# Reading the interface of a BolA minibinder

The target is the DNA-binding transcriptional regulator BolA from Acetobacteraceae.

Target sequence: MGKSQMRLNRMKKIVETALAPQEMAIEDESHRHAHHSAVKHAEIGGGETHYRMVIVSQKFMGMNRVQRSRLVHELLREEFTTGLHALALTLKTPEEYESLPKIRP

Starting binder, a 94-residue minibinder: MTEKERELERRIAAAEEEPDDDEMFDALVNVLVKYARAGIDAEIGVRAFSRAQRAYRERLGPGSKLYQEFISSMRDEFRYEGLSAEYEAVLAEQ

This is the structural model for those sequences.
């Protein structure tokens, strides 16, 4: 619970404050990169290096996907100084998100 | 080669293999935006863009709205990086 949730919670709060998202999902994907040297040498806090985020926000209206990606990376730039290595982002407006093809059950 | 460069190359390869067009767009953006390439030579990033846009163009066709959105978005990113001339050179090769 402790330190591994701290980065997730910080990023969540930053995104909520800046983008007021209608939907947000954050997944720690550090396990997919366990063979990387940073993870192999980790002692305390070895996770929390790679995240997947889905952010749905009306504030993305009028922005292309690169502008959205740059905005989110800039919002979270401090995390890259403390161990965050990569973000895999899906950044949509609510209209775009509702229009995505869905696989039916 | 640094671990960051190896990770970039793995992400490029994975994005090129993504079968869903919309997901490939997002995957390419995740690899090609300046912050995702921090600590990697600009020349490597330009070559990655050249490879990615060629693959995406071949997959979707030059008239595709998704392809057009991709190259327009990357124009803004390369301008932000100070690499507009390199961007134009890549597209002139087409």
């Amino acid at each position: 619970m402790g330190k591994s949730q701290m980065r997730l919670n910080r990023m969540k709060k930053i995104v909520e404050t800046a983008l007021a998202p209608q939907e947000m999902a954050i997944e720690d994907e550090s396990h997919r990169h366990a063979h990387h040297s940073a993870v192999k040498h980790a002692e305390i806090g070895g996770g929390e290096t790679h995240y997947r985020m889905v952010i749905v926000s009306q504030k993305f209206m009028g922005m292309n996907r690169v502008q959205r990606s740059r905005l989110v990376h800039e919002l979270l730039r401090e995390e890259f100084t403390t161990g965050l290595h990569a973000l895999a982002l899906t950044l949509k407006t609510p209209e775009e998100y509702e229009s995505l093809p869905k696989i039916r059950p | 080669m640094t671990e960051k460069e190896r990770e970039l190359e793995r992400r490029i390869a994975a994005a090129e293999e993504e079968p869903d067009d919309d997901e490939m767009f997002d995957a390419l953006v995740n690899v090609l935006v300046k912050y995702a390439r921090a600590g990697i030579d600009a020349e490597i990033g330009v070559r990655a863009f050249s490879r990615a846009q060629r693959a995406y163009r071949e997959r979707l066709g030059p008239g595709s709205k998704l392809y057009q959105e991709f190259i327009s978005s990357m124009r803004d990113e390369f301008r932000y990086e100070g690499l507009s001339a390199e961007y134009e050179a890549v597209l002139a090769e087409q």

Every structure and effect described here is computed by a structure prediction model, not measured, and real binding may differ.

## Helix 2 against Arg65, Val66 and Leu89

The first trial combines Glu7Leu/Phe25Leu/Asn30Leu, and predicted affinity decreases sharply, so the parent is kept. Glu7, on binder helix 1, has no steady contact with the target. On helix 2, Phe25 packs against target Arg65, while Asn30 sits against target Ala88 and Leu89 and its side chain hydrogen-bonds to the Leu89 backbone. The model no longer places the variant confidently, so there are no new contacts to compare. Leucine cannot make the Asn30 hydrogen bond, which probably contributes to the loss.

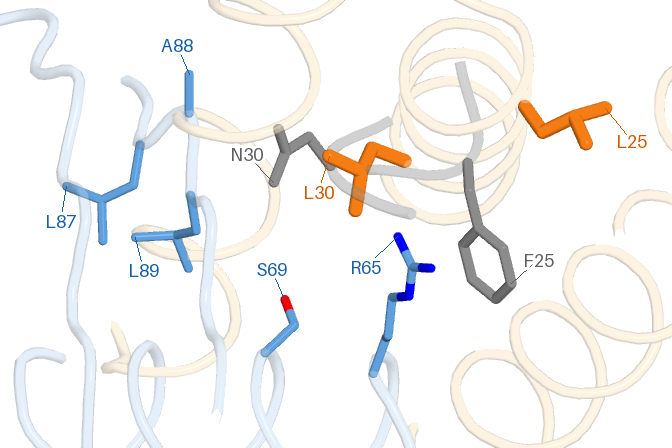
Close-up of Asn30Leu and Phe25Leu laid onto the parent's pose, near target Arg65, Ser69, Leu87, Ala88 and Leu89 (old side chains gray, new ones orange, target residues blue). Each close-up shows one of several predicted models, with close polar atoms joined by dashes; the text follows the consensus of the predictions, so the two can differ.

The next trial makes Val33Glu/Leu66Tyr. The pair is predicted to be strongly deleterious, and the parent stays. Val33, on helix 2, packs against target Val66; Leu66, on helix 4, only grazes target Arg65. Confidence in the binding pose is lost again. A likely factor is that Val33Glu puts a charged side chain where a nonpolar one had met a nonpolar valine, though the trial does not separate the two mutations.

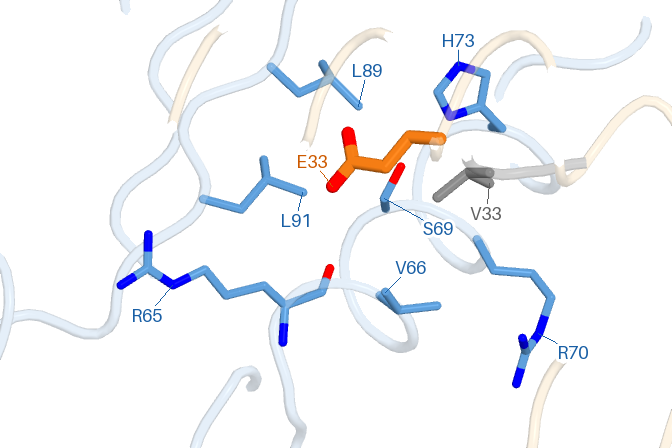
Close-up of Val33Glu laid onto the parent's pose, near target Arg65, Val66, Ser69, Arg70 and His73.

The third trial is Glu3Tyr/Val29Lys/Asn30Val. Predicted affinity again decreases by a large margin, leaving the parent unchanged. Glu3 has no steady target contact. Val29 packs on target Arg65 and Val66, and Asn30 holds the Leu89 backbone as before. The model gives no reliable pose for the variant. Lysine at 29 would bring a positive charge towards Arg65, and valine at 30 cannot hydrogen-bond through its side chain; either could plausibly hurt.

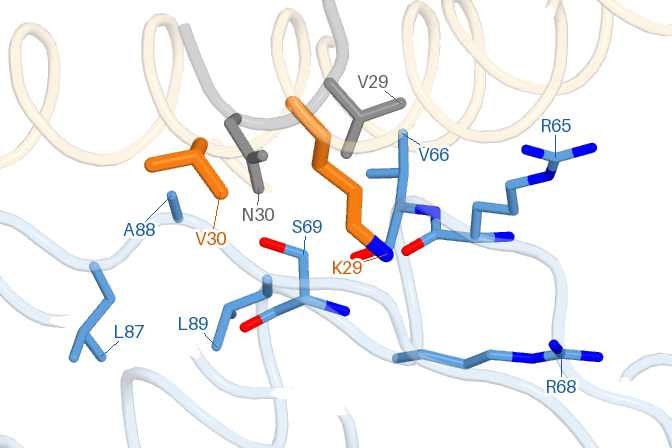
Close-up of Val29Lys and Asn30Val laid onto the parent's pose, near target Arg65, Val66, Ala88 and Leu89.

## Acidic side chains facing Arg65 and Lys92

Glu7Gln/Arg11Lys/Asp22Ser follows, and it is predicted to be strongly deleterious; the parent is retained. Glu7 makes no steady contact and Arg11 only brushes target Leu87. Asp22, on helix 2, does much more: its side chain forms salt bridges with target Arg65 and Lys92, and its backbone hydrogen-bonds to Arg65. Serine has no charge to offer these two basic residues, which probably explains part of the drop. The variant's own contacts cannot be read with confidence.

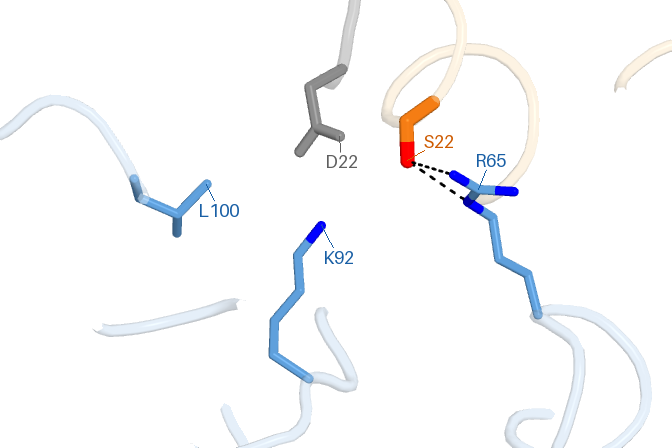
Close-up of Asp22Ser near target Arg65, Lys92 and Leu100.

With Glu3Lys/Arg10Glu/Glu69Asp, predicted affinity falls steeply and the parent stands. Glu3 and Arg10, both on helix 1, have no steady contact with the target, whereas Glu69, on helix 4, forms a salt bridge with target Arg65. Aspartate keeps the charge but is shorter, so it may not reach Arg65 as well. That remains a guess, because the pose is uncertain and three mutations changed together.

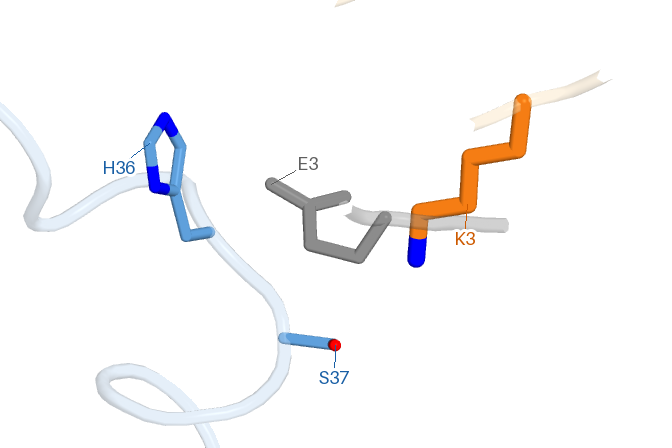
Close-up of Glu3Lys laid onto the parent's pose, near target His36 and Ser37.

## From Leu89 across to Arg70

The next trial pairs Asn30Val/Tyr35Met. It is predicted to be strongly deleterious, and neither mutation is carried forward. Asn30 has the Leu89 backbone hydrogen bond already described. Tyr35, further along helix 2, packs on target Arg70 and His73 and hydrogen-bonds to target Glu74. Both replacements remove side chains that hydrogen-bond to the target, a reasonable explanation for the loss, although the model cannot settle on a pose that would show it.

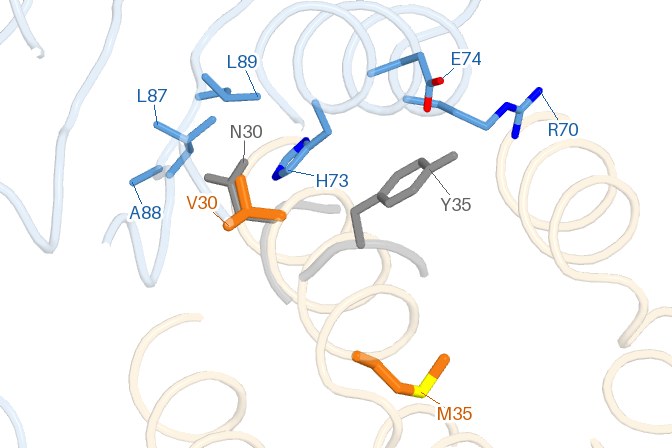
Close-up of Asn30Val and Tyr35Met laid onto the parent's pose, near target Arg70, His73, Glu74, Ala88 and Leu89.

Val29Leu/Leu66Tyr is tried next. Predicted affinity decreases, clearly but less drastically, and the parent remains. Val29 packs on target Arg65 and Val66, and Leu66 lies at the margin near Arg65. Leucine is nonpolar like valine but larger, so crowding is possible. Without a trustworthy pose, the contacts do not show which mutation matters.

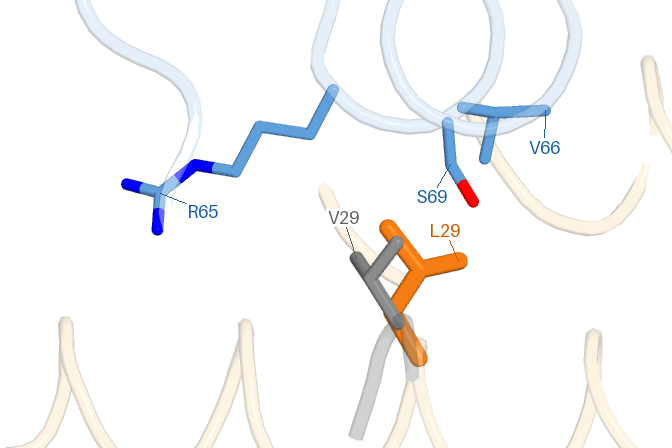
Close-up of Val29Leu near target Arg65, Val66 and Ser69.

## Helix 4 along Asn64, Val66 and Arg70

Glu69Met/Ser73Trp/Asp76Ser changes three helix 4 residues at once. The combination is predicted to be strongly deleterious, so the parent is kept. Glu69 forms a salt bridge with target Arg65, Ser73 packs on target Asn64 and Val66, and Asp76 hydrogen-bonds to Asn64. Methionine cannot replace the charge that Glu69 offers Arg65, one probable cost among several. The new contacts are too uncertain to interpret.

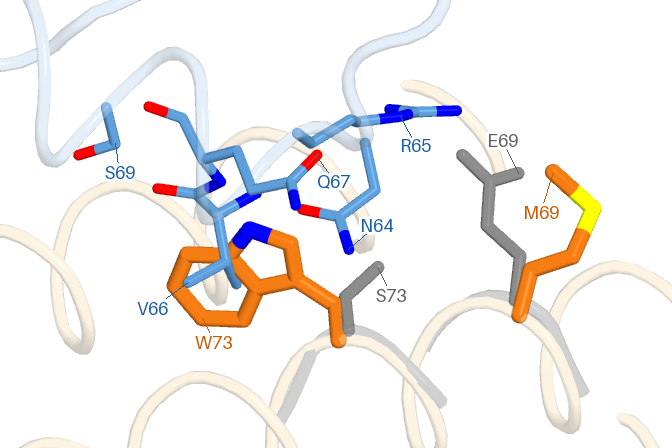
Close-up of Ser73Trp and Glu69Met laid onto the parent's pose, near target Asn64, Arg65, Val66 and Ser69.

Asp76Asn/Tyr80Glu comes next on the same helix. Predicted affinity decreases and the parent holds. Asp76 hydrogen-bonds to target Asn64, and Tyr80 packs on target Arg70. A glutamate near Arg70 might look attractive on charge alone, so the result is not easily explained, and the variant's pose is too unsure to help.

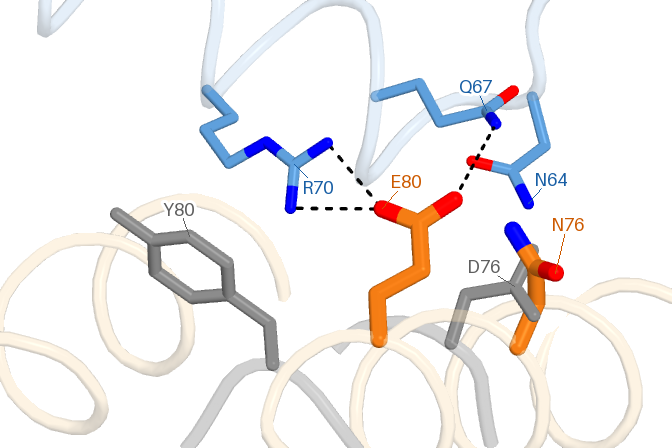
Close-up of Tyr80Glu and Asp76Asn near target Asn64, Gln67 and Arg70.

## The middle of helix 2, from Arg65 to Phe80

This trial makes Asp26Asn/Asn30Asp/Lys34Leu. Predicted affinity increases by a large margin, and the variant becomes the parent. Asp26 had salt bridges with target Arg65 and Lys92; Asn26 keeps a hydrogen bond to Arg65. Asp30 still hydrogen-bonds to the Leu89 backbone, and adds a hydrogen bond to target Ser69 and packing on target His73. Lys34 had no steady contact, but Leu34 packs on His73 and Phe80, where a nonpolar side chain plausibly suits the aromatic surface. The binder also shifts: Arg11 now hydrogen-bonds to the backbone of target His85, and Val33 gains packing on Ser69 and Arg70, while Asp22 loses its Lys92 salt bridge. The gain belongs to the set, not to any one mutation.

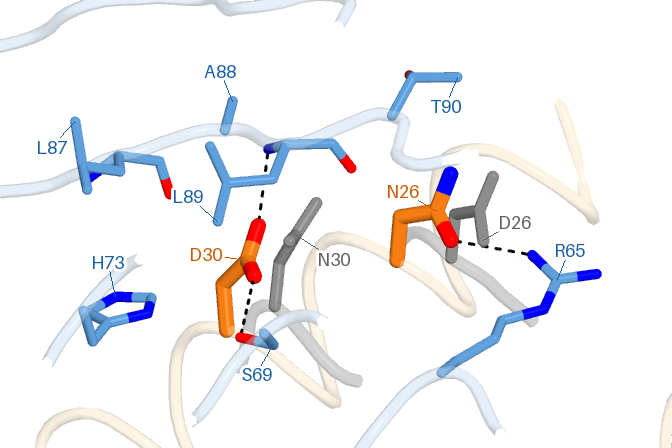
Close-up of Asn30Asp and Asp26Asn near target Arg65, Ser69, His73, Ala88 and Leu89.

Asp22Glu/Phe25Leu/Arg37Met is then tested in this new parent. Predicted affinity decreases, and the mutations are dropped. Glu22 keeps the Arg65 salt bridge and regains one with Lys92, and Leu25 still packs on Arg65. Met37 gives up a salt bridge with target Glu74 but packs on Arg70, His73 and Glu74. With so much contact preserved, the contacts do not account for the decline.

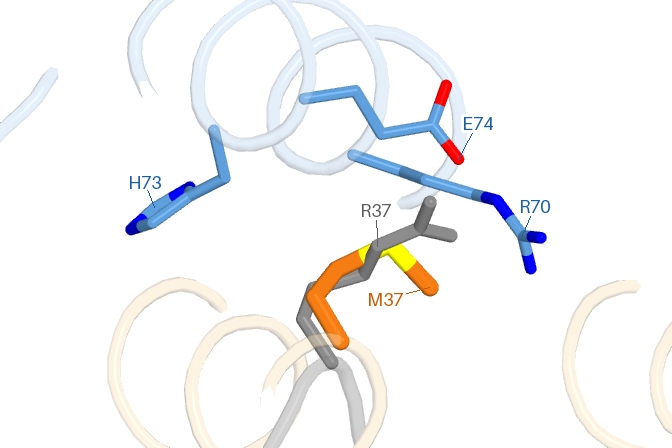
Close-up of Arg37Met near target Arg70, His73 and Glu74.

## The Arg70 end of helix 4 and the His85 edge

Gly45Leu/Tyr80Arg is the next combination. It is predicted to be beneficial, and both mutations enter the parent. Residue 45, on helix 3, has no steady target contact before or after. Arg80 packs on target Arg70 as Tyr80 did, but brings a like charge close to it, which should not help. The contacts therefore leave the improvement unexplained.

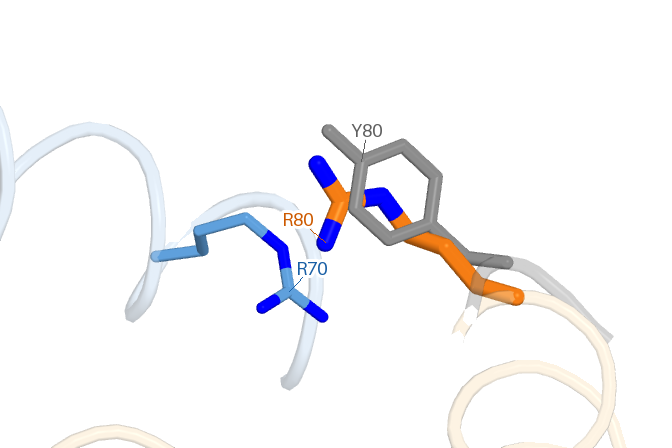
Close-up of Tyr80Arg near target Arg70.

Arg11Val/Leu34Phe follows. Predicted affinity drops severely, and the parent is unchanged. Arg11, on helix 1, packs on target His85 and hydrogen-bonds to both its side chain and its backbone; Leu34 packs on target Phe80. Valine cannot form those hydrogen bonds, a likely part of the loss. Phenylalanine at 34 remains nonpolar but is bulkier, and its effect cannot be judged without a confident pose.

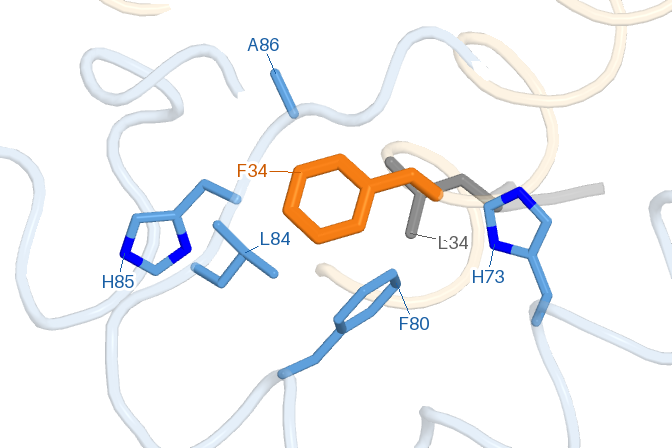
Close-up of Leu34Phe near target His73, Phe80, Leu84, His85 and Ala86.

With Glu7Ser/Met74Trp/Arg80Trp, predicted affinity increases, and this variant is the new parent. Glu7 had only a marginal contact with target His85, and Ser7 has none that is steady. On helix 4, Met74 merely skimmed target Val66, whereas Trp74 packs on it, perhaps because its side chain is larger. Trp80 leaves Arg70 and lightly meets target Gln67, taking the like charge away. The Ser73 backbone gains a hydrogen bond to Asn64, while Asp76 loses its own to that residue. The three mutations share the credit.

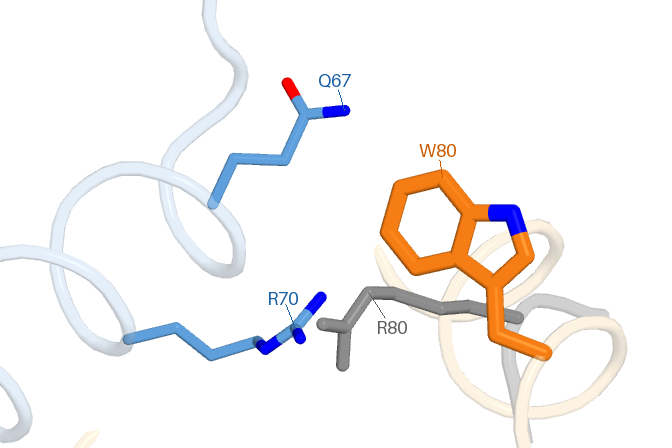
Close-up of Arg80Trp near target Gln67 and Arg70.

## The outer face of helix 2

Val29Ala/Arg37Met/Ala38Arg is predicted to be neutral, and the parent stays. Ala29 retains only faint contact with target Val66 and Ser69. Met37 loses the Glu74 salt bridge but spreads its packing over His73, Glu74, Arg77 and Phe80. Arg38 just reaches Phe80 and His85. Elsewhere, binder Glu81 gains a salt bridge with Arg70, while Glu23 loses one with Arg52. These gains and losses may roughly cancel.

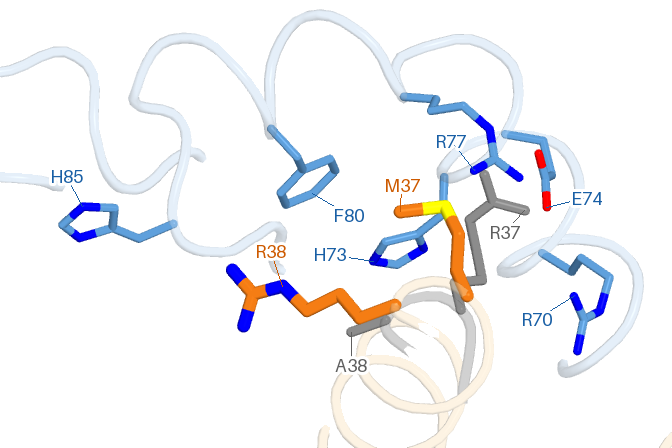
Close-up of Arg37Met and Ala38Arg near target Arg70, His73, Glu74, Arg77, Phe80 and His85.

Arg11Gln/Phe25Leu/Glu69Met touches three established contacts. Predicted affinity decreases greatly, and the parent is retained. Arg11 hydrogen-bonds to the His85 backbone, Phe25 packs on Arg65, and Glu69 forms a salt bridge with Arg65. Losing the negative charge at 69 probably weakens the hold on Arg65, but the pose is unreliable and the trial cannot apportion the damage.

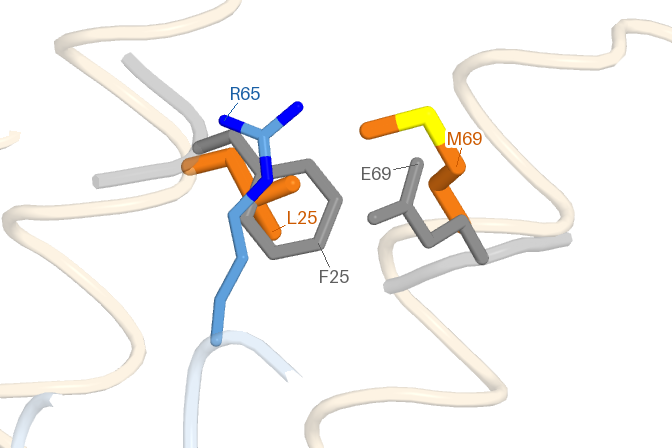
Close-up of Glu69Met and Phe25Leu laid onto the parent's pose, near target Arg65.

## The final interface

The best design overall is the parent that carries Glu7Ser/Met74Trp/Arg80Trp on top of Asp26Asn/Asn30Asp/Lys34Leu and Gly45Leu. Its predicted affinity is far higher than that of the starting binder.

Final binder sequence: MTEKERSLERRIAAAEEEPDDDEMFNALVDVLVLYARAGIDAEILVRAFSRAQRAYRERLGPGSKLYQEFISSWRDEFRWEGLSAEYEAVLAEQ

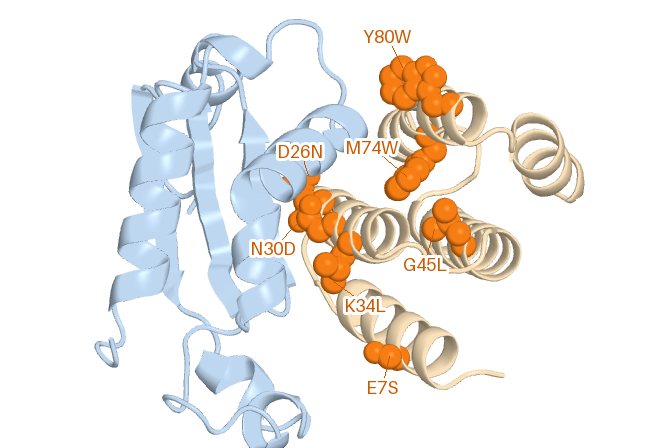
The whole final complex, with the target pale blue, the binder pale orange and the side chains that differ from the start shown as orange spheres.

## What this target wants from a binder

The predictions favor a binder whose helix 2 carries most of the interface, with helix 4 beside it and Arg11 reaching in from helix 1. Target Arg65 calls for acidic partners, supplied by Asp22 and Glu69. Every trial that changes either one loses predicted affinity, though always alongside other mutations.

Position 30 needs a polar side chain that can reach the Leu89 backbone. Leucine or valine there accompanies a large loss each time, while aspartate belongs to the most strongly improved combination. Positions 33 and 34 suit nonpolar side chains: Val33 lies along Ser69, Arg70 and His73, and Leu34 meets His73 and Phe80. Arg11 is best left in place for His85, since both later replacements coincide with steep losses.

On helix 4, a large aromatic at 74 appears to suit Val66, and tryptophan is tolerated at 80, but neither was tested alone. Position 37 is less clear: methionine appears in one poorer combination and one neutral one.

What to avoid, on these predictions, is a nonpolar residue at 30, a charged one at 33, or the loss of the acidic groups facing Arg65.